The target is a predicted nucleotidyltransferase from Actinomycetaceae, or possibly one domain of it.

Target sequence: MPASLSCVLVGIAAEKIPSLEQLQAAEEDIRDAIKNHKGTGQFWVFGSVARGEATSSSDYDLLVEFLPGASYFNLTALEIQLSEMLGHRVDVMSSKSEGYAADHARSQAVSVDHDRSF

Starting minibinder: SRRLFLEVRNYLREQLEKLKRYREAGESLEAVEKLKREIAVELNKYMGPQGRLDKEQLREVRKIIAEIDALYLKIVKEKSQ

The predicted pose of the binder on its target:
């Protein structure tokens, strides 16, 4: 039941609540978007989705690995593209950011494939 | 902080106006790209390893960044035609 429901839940989640299942279903499209914005393709999810606490008003919170030379313009453009793709606001943080907030995000971050943590 | 937010917002608004002037003056693509690189460098000073802007402040700053990028892309498109 869980595996066959992922396609149905992705359709429902795209309309209602941010979920890890939606991210998993869109994984390749997300990786491609990241690469088109000077990222490596690697990302992790943190925040309410990672904690299983998301509501219909929650954002996706993603850590993204950017290549050298990426700027805040790349980050902002990626957020816009992913928000349109997923139907929910997406907040992007560089995986290499410094500071308490970034350290906290990394400590809770999970991968969408194989359940890898950051 | 509120001071940091005002500084970055005012800086970005000034750069948007400067980019509009570059477009009006027909500045070279090299000059336009140099300006965008300078903006990116300066943004990293404000937006690097910070947790000082709250979510609403970041949203406003990101909106201006998107306007600058949209204008930049418009200029690039105009010069490639």
């Amino acid at each position: 039941m869980p595996a066959s429901l992922s396609c149905v839940l992705v359709g429902i989640a795209a309309e209602k609540i941010p979920s890890l299942e939606q991210l998993q279903a869109a994984e390749e499209d997300i990786r491609d978007a990241i690469k088109n914005h000077k990222g490596t393709g690697q990302f992790w999810v943190f925040g309410s989705v990672a904690r299983g606490e998301a509501t219909s008003s929650s954002d996706y919170d993603l850590l993204v690995e950017f290549l050298p030379g990426a700027s805040y313009f790349n980050l902002t453009a990626l957020e816009i593209q992913l928000s349109e793709m997923l139907g929910h606001r997406v907040d992007v943080m560089s995986s290499k950011s410094e500071g308490y907030a970034a350290d906290h995000a990394r400590s809770q971050a999970v991968s969408v494939d194989h359940d890898r943590s950051f | 902080s509120r001071r940091l937010f005002l500084e970055v917002r005012n800086y970005l608004r000034e750069q948007l106006e400067k980019l509009k002037r570059y477009r009006e003056a027909g500045e070279s693509l090299e000059a336009v790209e140099k300006l965008k690189r300078e903006i990116a460098v300066e943004l990293n000073k404000y937006m690097g390893p910070q947790g000082r802007l709250d979510k609403e402040q970041l949203r406003e700053v990101r909106k201006i960044i998107a306007e600058i990028d949209a204008l930049y892309l418009k200029i690039v498109k105009e010069k490639s035609q």

Everything said here about structures and binding comes from computational prediction, and none of it has been measured.

## Leu43Lys + Arg62Gly

Q: Should I expect Leu43Lys + Arg62Gly to leave binding intact, or change it?

A: Change it, for the worse, according to the prediction. The binder gains a charge in helix 2 and a glycine, which tends to loosen helices, in helix 3. Neither the start nor this mutant can be placed reliably on the target, so contacts offer no explanation.

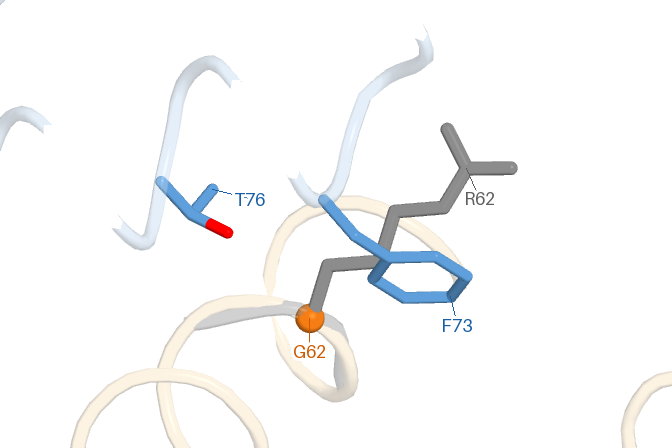
Arg62Gly near target Phe73 and Thr76, with the old binder laid onto the new pose, the old side chain gray, the new one orange and target residues blue. Only one of the repeated predictions is pictured each time, with dashes for its possible hydrogen bonds; the text follows the consensus of the predictions, so the two can differ.

## Leu43Phe

Q: How does the Leu43Phe mutant bind compared with the starting design?

A: It is predicted to bind more weakly. This helix 2 position stays hydrophobic but takes on a larger, flat ring. The binder's placement is still uncertain, so a poorer fit is only a guess.

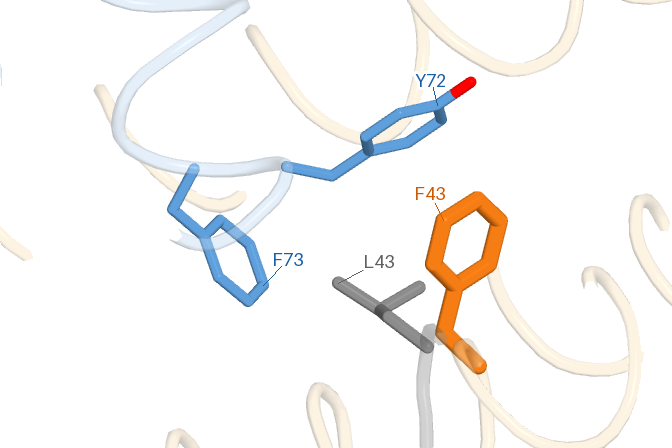
Leu43Phe beside target Tyr72 and Phe73.

## Lys36Trp

Q: Does Lys36Trp do anything to binding at all?

A: Yes, it weakens predicted binding relative to the start. A bulky aromatic replaces a flexible, charged side chain in helix 2, and again there are no dependable contacts to interpret.

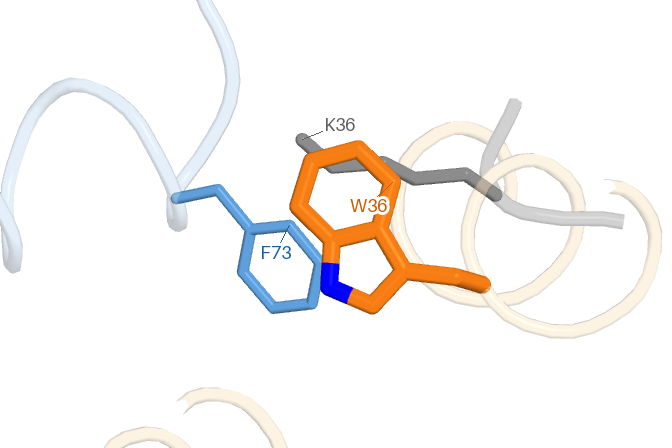
Lys36Trp beside target Phe73.

## Met47Gln + Ile65Val

Q: What's the effect of Met47Gln + Ile65Val on binding?

A: Negative, as computed, so the start remains the best design so far. Binder position 47 in helix 2 becomes more polar, and position 65 in helix 3 loses a methyl group. With no trustworthy complex, the cause stays open.

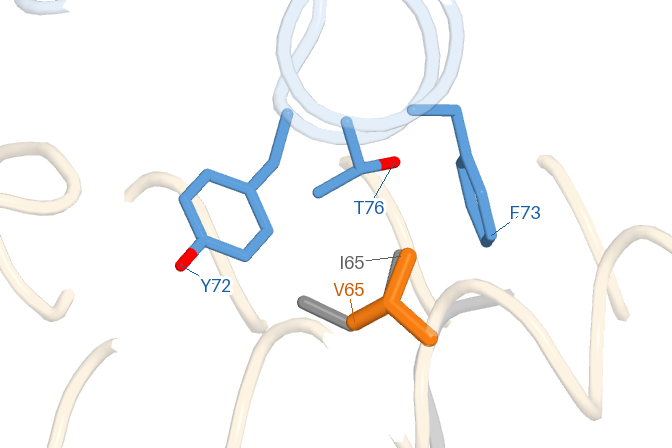
Ile65Val with target Tyr72, Phe73 and Thr76.

## Pro49Lys

Q: Consider Pro49Lys. Does it raise, lower or preserve binding?

A: It raises predicted binding greatly and is carried forward. The binder now has a well-defined position, with its Lys49 in helix 2 resting against target Glu98. Lysine suits an acidic neighbor, although no salt bridge appears. Removing proline may matter as much, since it restricts the backbone and has no amide hydrogen to donate.

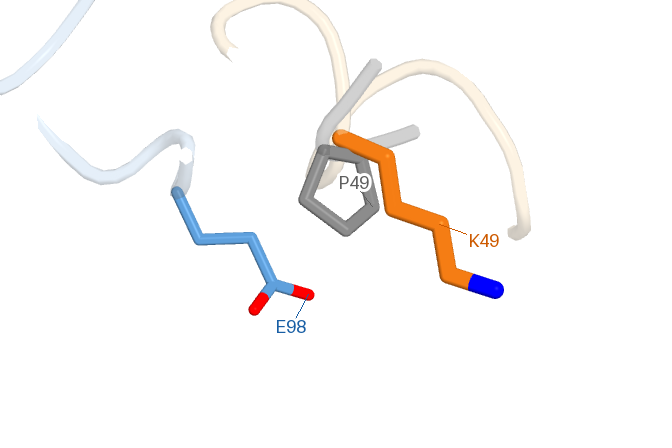
Pro49Lys beside target Glu98.

## Gly51Tyr

Q: Should I expect Gly51Tyr to leave binding intact, or change it?

A: Change it, much for the worse, in the prediction. Binder Gly51 in helix 2 makes backbone-to-backbone hydrogen bonds with target Glu98, Tyr100 and Ala101. Tyrosine loses these and only grazes that glutamate, while binder Met47 parts from target Phe66, Ser71 and Leu75. The backbones probably need the close approach that glycine allows.

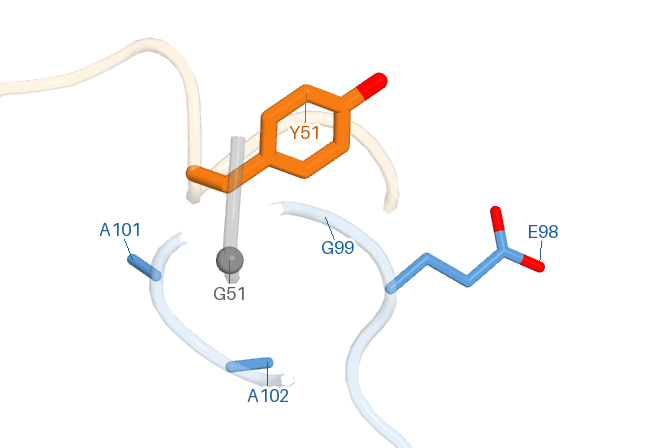
Gly51Tyr with target Glu98, Gly99, Ala101 and Ala102.

## Met47Tyr + Gln50Thr

Q: How does Met47Tyr + Gln50Thr bind compared with the best design so far?

A: It is expected to bind far more weakly. In helix 2, binder Met47 nestles among target Phe66, Ser71, Tyr72 and Leu75. Tyrosine keeps only Phe66 of these and adds a hydrogen bond to target Ser94. Threonine retains binder Gln50's hydrogen bond to target Tyr72 but no longer reaches target Met93 or the Ser94 backbone. The rigid ring, the shorter reach or both could be responsible.

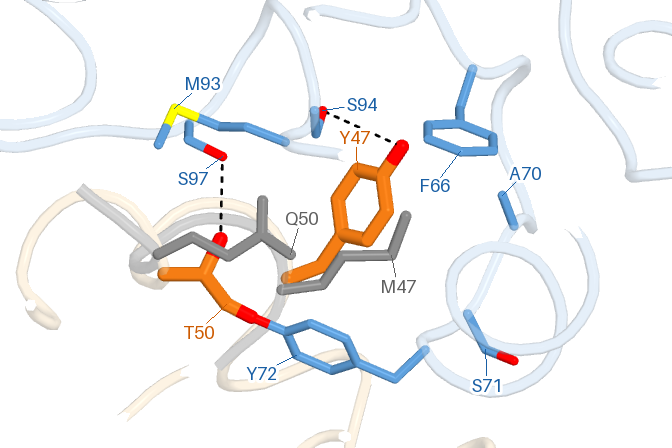
Met47Tyr + Gln50Thr among target residues including Phe66, Tyr72, Met93 and Ser94.

## Ile39Met + Lys55His

Q: Does Ile39Met + Lys55His do anything to binding at all?

A: Yes, it strengthens predicted binding, and both substitutions are kept. Binder Met39 in helix 2 lies against target Phe73, as isoleucine does. In helix 3, histidine gives up binder Lys55's salt bridges to target Asp59, Asp61 and Asp91, only brushing the first and last.

Elsewhere, binder Arg62 trades target Tyr72 and Leu75 for a salt bridge with Asp91. Binder Gln50 gains a hydrogen bond to the target's Val92 backbone, and binder Arg52 loses its salt bridge to target Glu98. The benefit may lie in this rearrangement, and neither substitution can take sole credit.

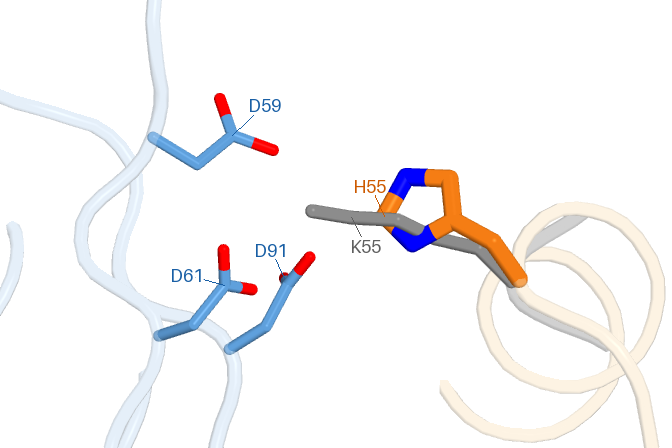
Lys55His with target Asp59, Asp61 and Asp91.

## Val61Leu

Q: What's the effect of Val61Leu on binding?

A: Negative, and strongly so in the model. Binder Val61 in helix 3 sits against target Tyr72, whereas leucine finds no lasting contact. Binder Gln50 also loses its hydrogen bond to that tyrosine, and new bonds form to target Ser97. The longer side chain seems to shift how the binder sits.

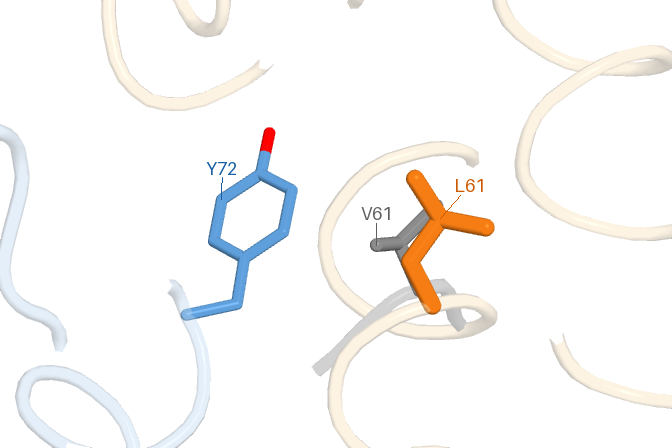
Val61Leu beside target Tyr72.

## Gly48Asn + Gly51Trp

Q: Consider Gly48Asn + Gly51Trp. Does it raise, lower or preserve binding?

A: It lowers predicted binding sharply, leaving no reliable placement. Both helix 2 glycines hydrogen-bond to the backbone of target Glu98, and binder Gly51 also bonds to target Tyr100 and Ala101. Crowding by tryptophan would fit the Gly51Tyr result, though asparagine may contribute.

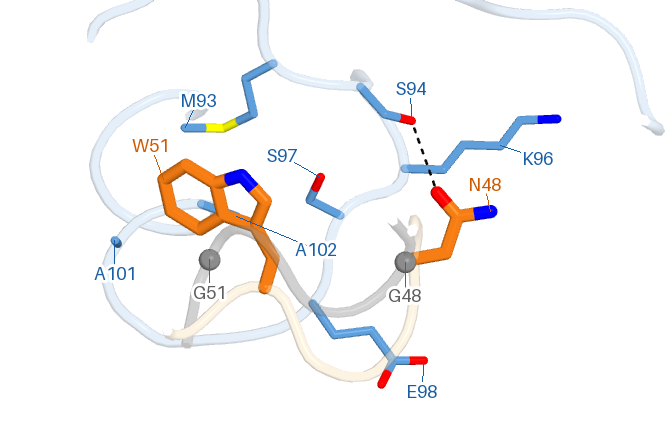
Gly48Asn + Gly51Trp among target residues including Ser97, Glu98 and Ala101.

## Arg59Phe

Q: Should I expect Arg59Phe to leave binding intact, or change it?

A: Change it, with a large predicted loss. Binder Arg59 in helix 3 forms a salt bridge with target Asp59 but lies near the like charge of target Arg89. Phenylalanine leans on that arginine and forfeits the bridge, and hydrogen bonds from binder Gln50 to target Tyr72 and from binder Arg52 to target Glu98 disappear too. The bridge apparently outweighs any repulsion.

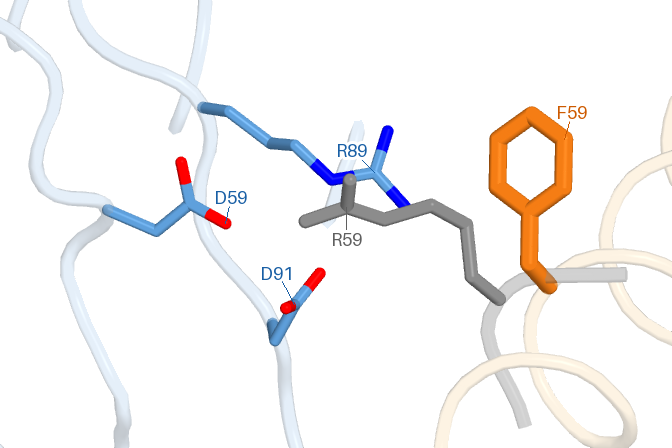
Arg59Phe with target Asp59, Arg89 and Asp91.

## Ala40Gly + Asn44Gly

Q: How does Ala40Gly + Asn44Gly bind compared with the best design so far?

A: Its modelled binding is far weaker. Binder Ala40 presses against target Phe73, which glycine only skims. Binder position 44 hardly reaches target Ala70 and Ser71 either way. Farther off, binder Arg62 loses its salt bridge to target Asp91. The missing methyl group, a floppier helix 2 or both may be the cause.

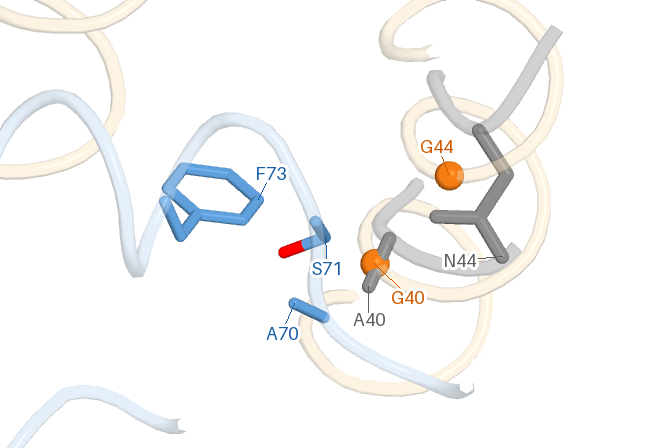
Ala40Gly + Asn44Gly with target Ala70, Ser71 and Phe73.

## Leu43Trp + Ile65Trp

Q: Does Leu43Trp + Ile65Trp do anything to binding at all?

A: Yes, it weakens predicted binding severely. Binder Leu43 and Ile65 meet target Tyr72 and Phe73 from helices 2 and 3, with the isoleucine also touching target Thr76. The mutant has no dependable bound arrangement, perhaps because those rings leave too little room for a pair of tryptophans.

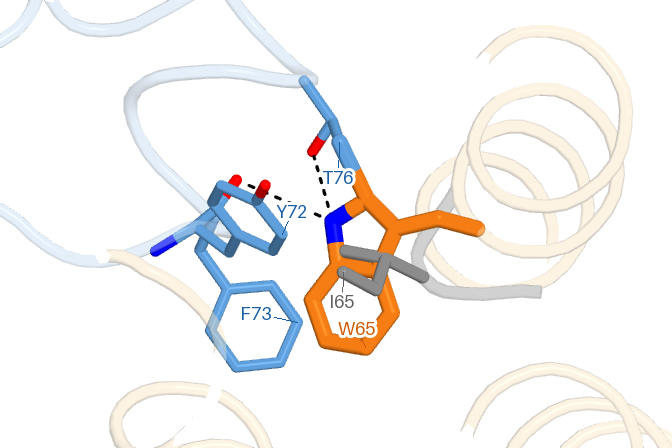
Ile65Trp with target Tyr72, Phe73 and Thr76.

## Gln50Leu

Q: What's the effect of Gln50Leu on binding?

A: Negative, by a wide computed margin. Binder Gln50 lies against target Tyr72 and Met93, hydrogen-bonding to that tyrosine and to the backbone of target Val92 and Ser94. With leucine, the binder's position becomes uncertain. As with threonine, the likely trouble is the lack of a polar tip with glutamine's reach.

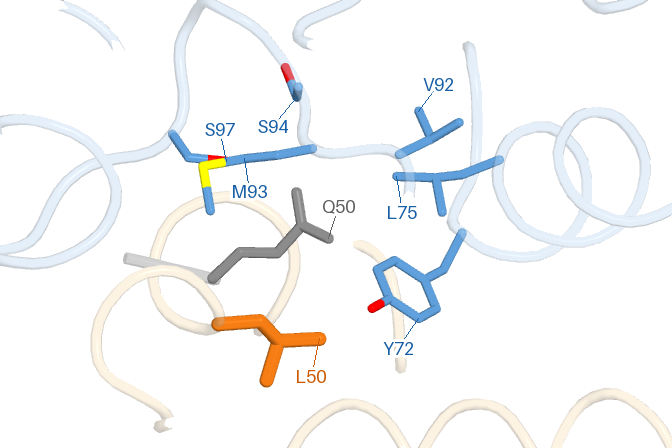
Gln50Leu among target residues including Tyr72, Val92, Met93 and Ser94.

## Leu43Tyr + His55Asn

Q: Consider Leu43Tyr + His55Asn. Does it raise, lower or preserve binding?

A: It lowers predicted binding greatly, and no convincing complex remains. Binder Leu43 fits against target Tyr72 and Phe73, while binder His55 makes only glancing contact with target Asp59 and Asp91. The other aromatics tried at binder position 43 make tyrosine the likelier cause, but this mutant does not isolate it.

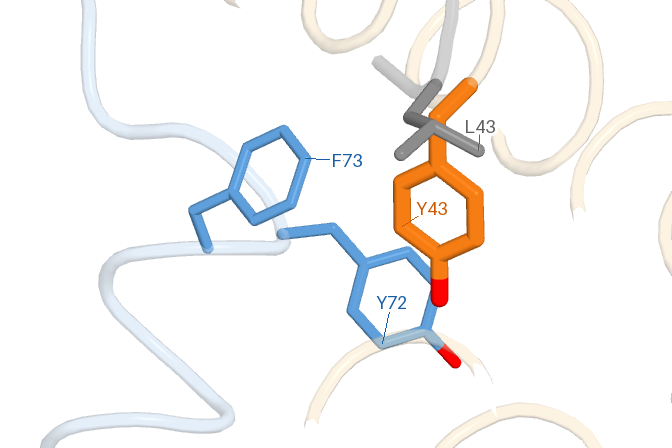
Leu43Tyr beside target Tyr72 and Phe73, with the mutant laid onto the earlier design's pose.

## Arg62His

Q: Should I expect Arg62His to leave binding intact, or change it?

A: Change it, for the better, in the prediction, and it is carried forward. Binder Arg62 in helix 3 touches target Thr76 and forms salt bridges with target Glu79 and Asp91. Histidine gives up the bridges but lies against target Tyr72, Thr76 and Glu79, hydrogen-bonding to the tyrosine and the glutamate. A compact polar ring seems to suit this target helix, even though binder Gln50 loses its bond to target Val92.

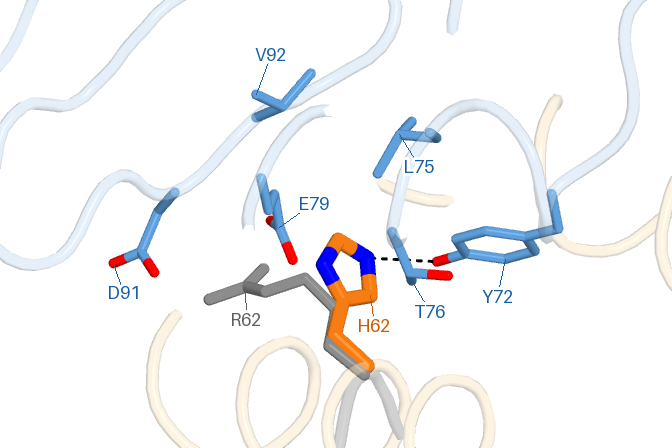
Arg62His among target residues including Tyr72, Thr76, Glu79 and Asp91.

## Lys36Met

Q: How does Lys36Met bind compared with the best design so far?

A: It is predicted to bind far more weakly, with no settled position on the target. Binder Lys36 lies along target Phe73, which methionine could plausibly do too, so the contacts don't explain the loss. Since tryptophan also fares worse here, lysine's charge may matter.

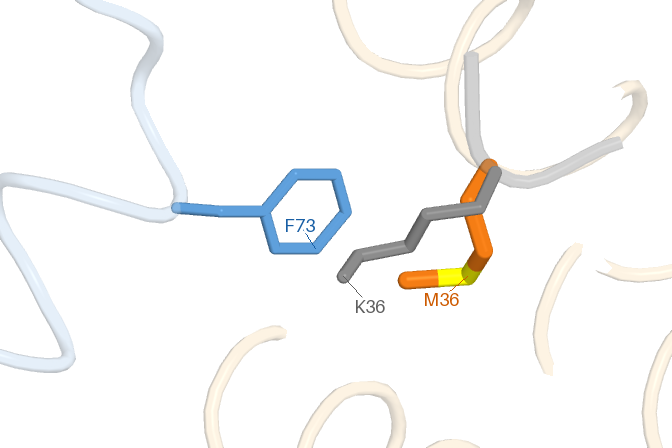
Lys36Met beside target Phe73, with the mutant laid onto the earlier design's pose.

## Gly51Tyr in a different background

Q: With binder Met39, His55 and His62 now in place, does Gly51Tyr do anything to binding?

A: Yes, it again weakens predicted binding greatly. Glycine still bonds to the backbone of target Glu98, Tyr100 and Ala101, and this time the tyrosine mutant cannot be placed with any certainty. The intervening substitutions appear to have made no room for a ring.

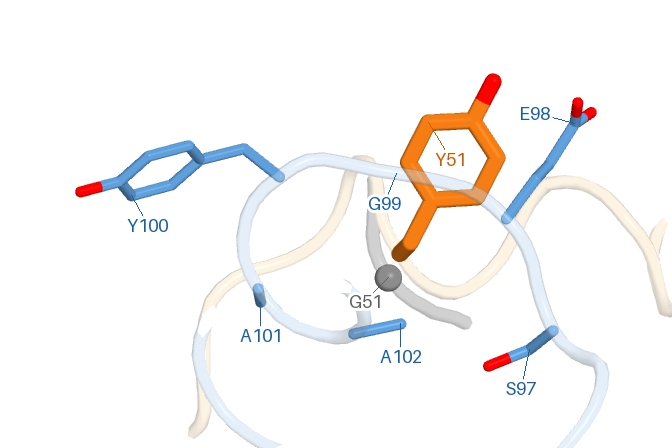
Gly51Tyr with target Ser97 through Ala102, with the mutant laid onto the earlier design's pose.

## What the target wants

The best design overall carries Ile39Met + Pro49Lys + Lys55His + Arg62His. It has a well-defined modelled interface and is predicted to bind far better than the start.

Its sequence: SRRLFLEVRNYLREQLEKLKRYREAGESLEAVEKLKREMAVELNKYMGKQGRLDHEQLREVHKIIAEIDALYLKIVKEKSQ

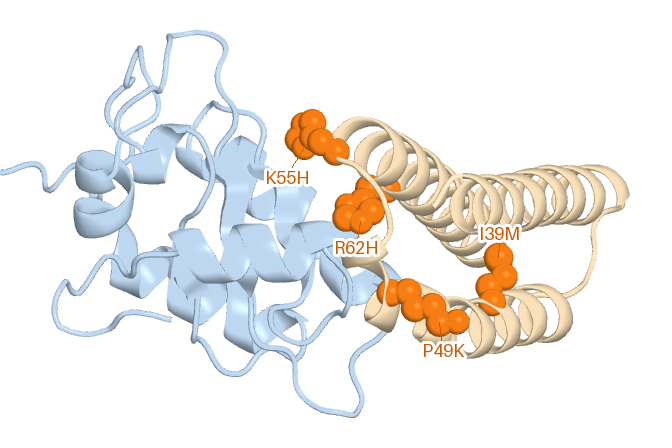
The whole final complex, with the target pale blue, the binder pale orange and side chains that differ from the start as orange spheres.

The predictions favor a close fit around target Tyr72 and Phe73, supplied by binder Lys36, Met39, Ala40, Leu43, Met47, Val61, Ile65, Ile68 and Asp69. Most of these are aliphatic, and added bulk fares poorly, whether an aromatic at 36 or 43 or just leucine at 61. Position 36 does better with lysine than with either hydrophobic replacement.

They also favor backbone pairing with target Glu98, Tyr100 and Ala101 through binder Gly48, Gly51 and Arg52. In this stretch, that means glycine at 51, lysine rather than proline at 49, and glutamine at 50 to hydrogen-bond with target Tyr72 and Ser94. In helix 3, binder Arg59 supplies a positive charge for target Asp59 and Asp91, and binder His62 a small polar ring for target Tyr72 and Glu79.

On these predictions, the things to avoid are large rings at binder position 51, crowding around the target's aromatic pair, and hydrophobic replacements for binder Gln50 or Arg59.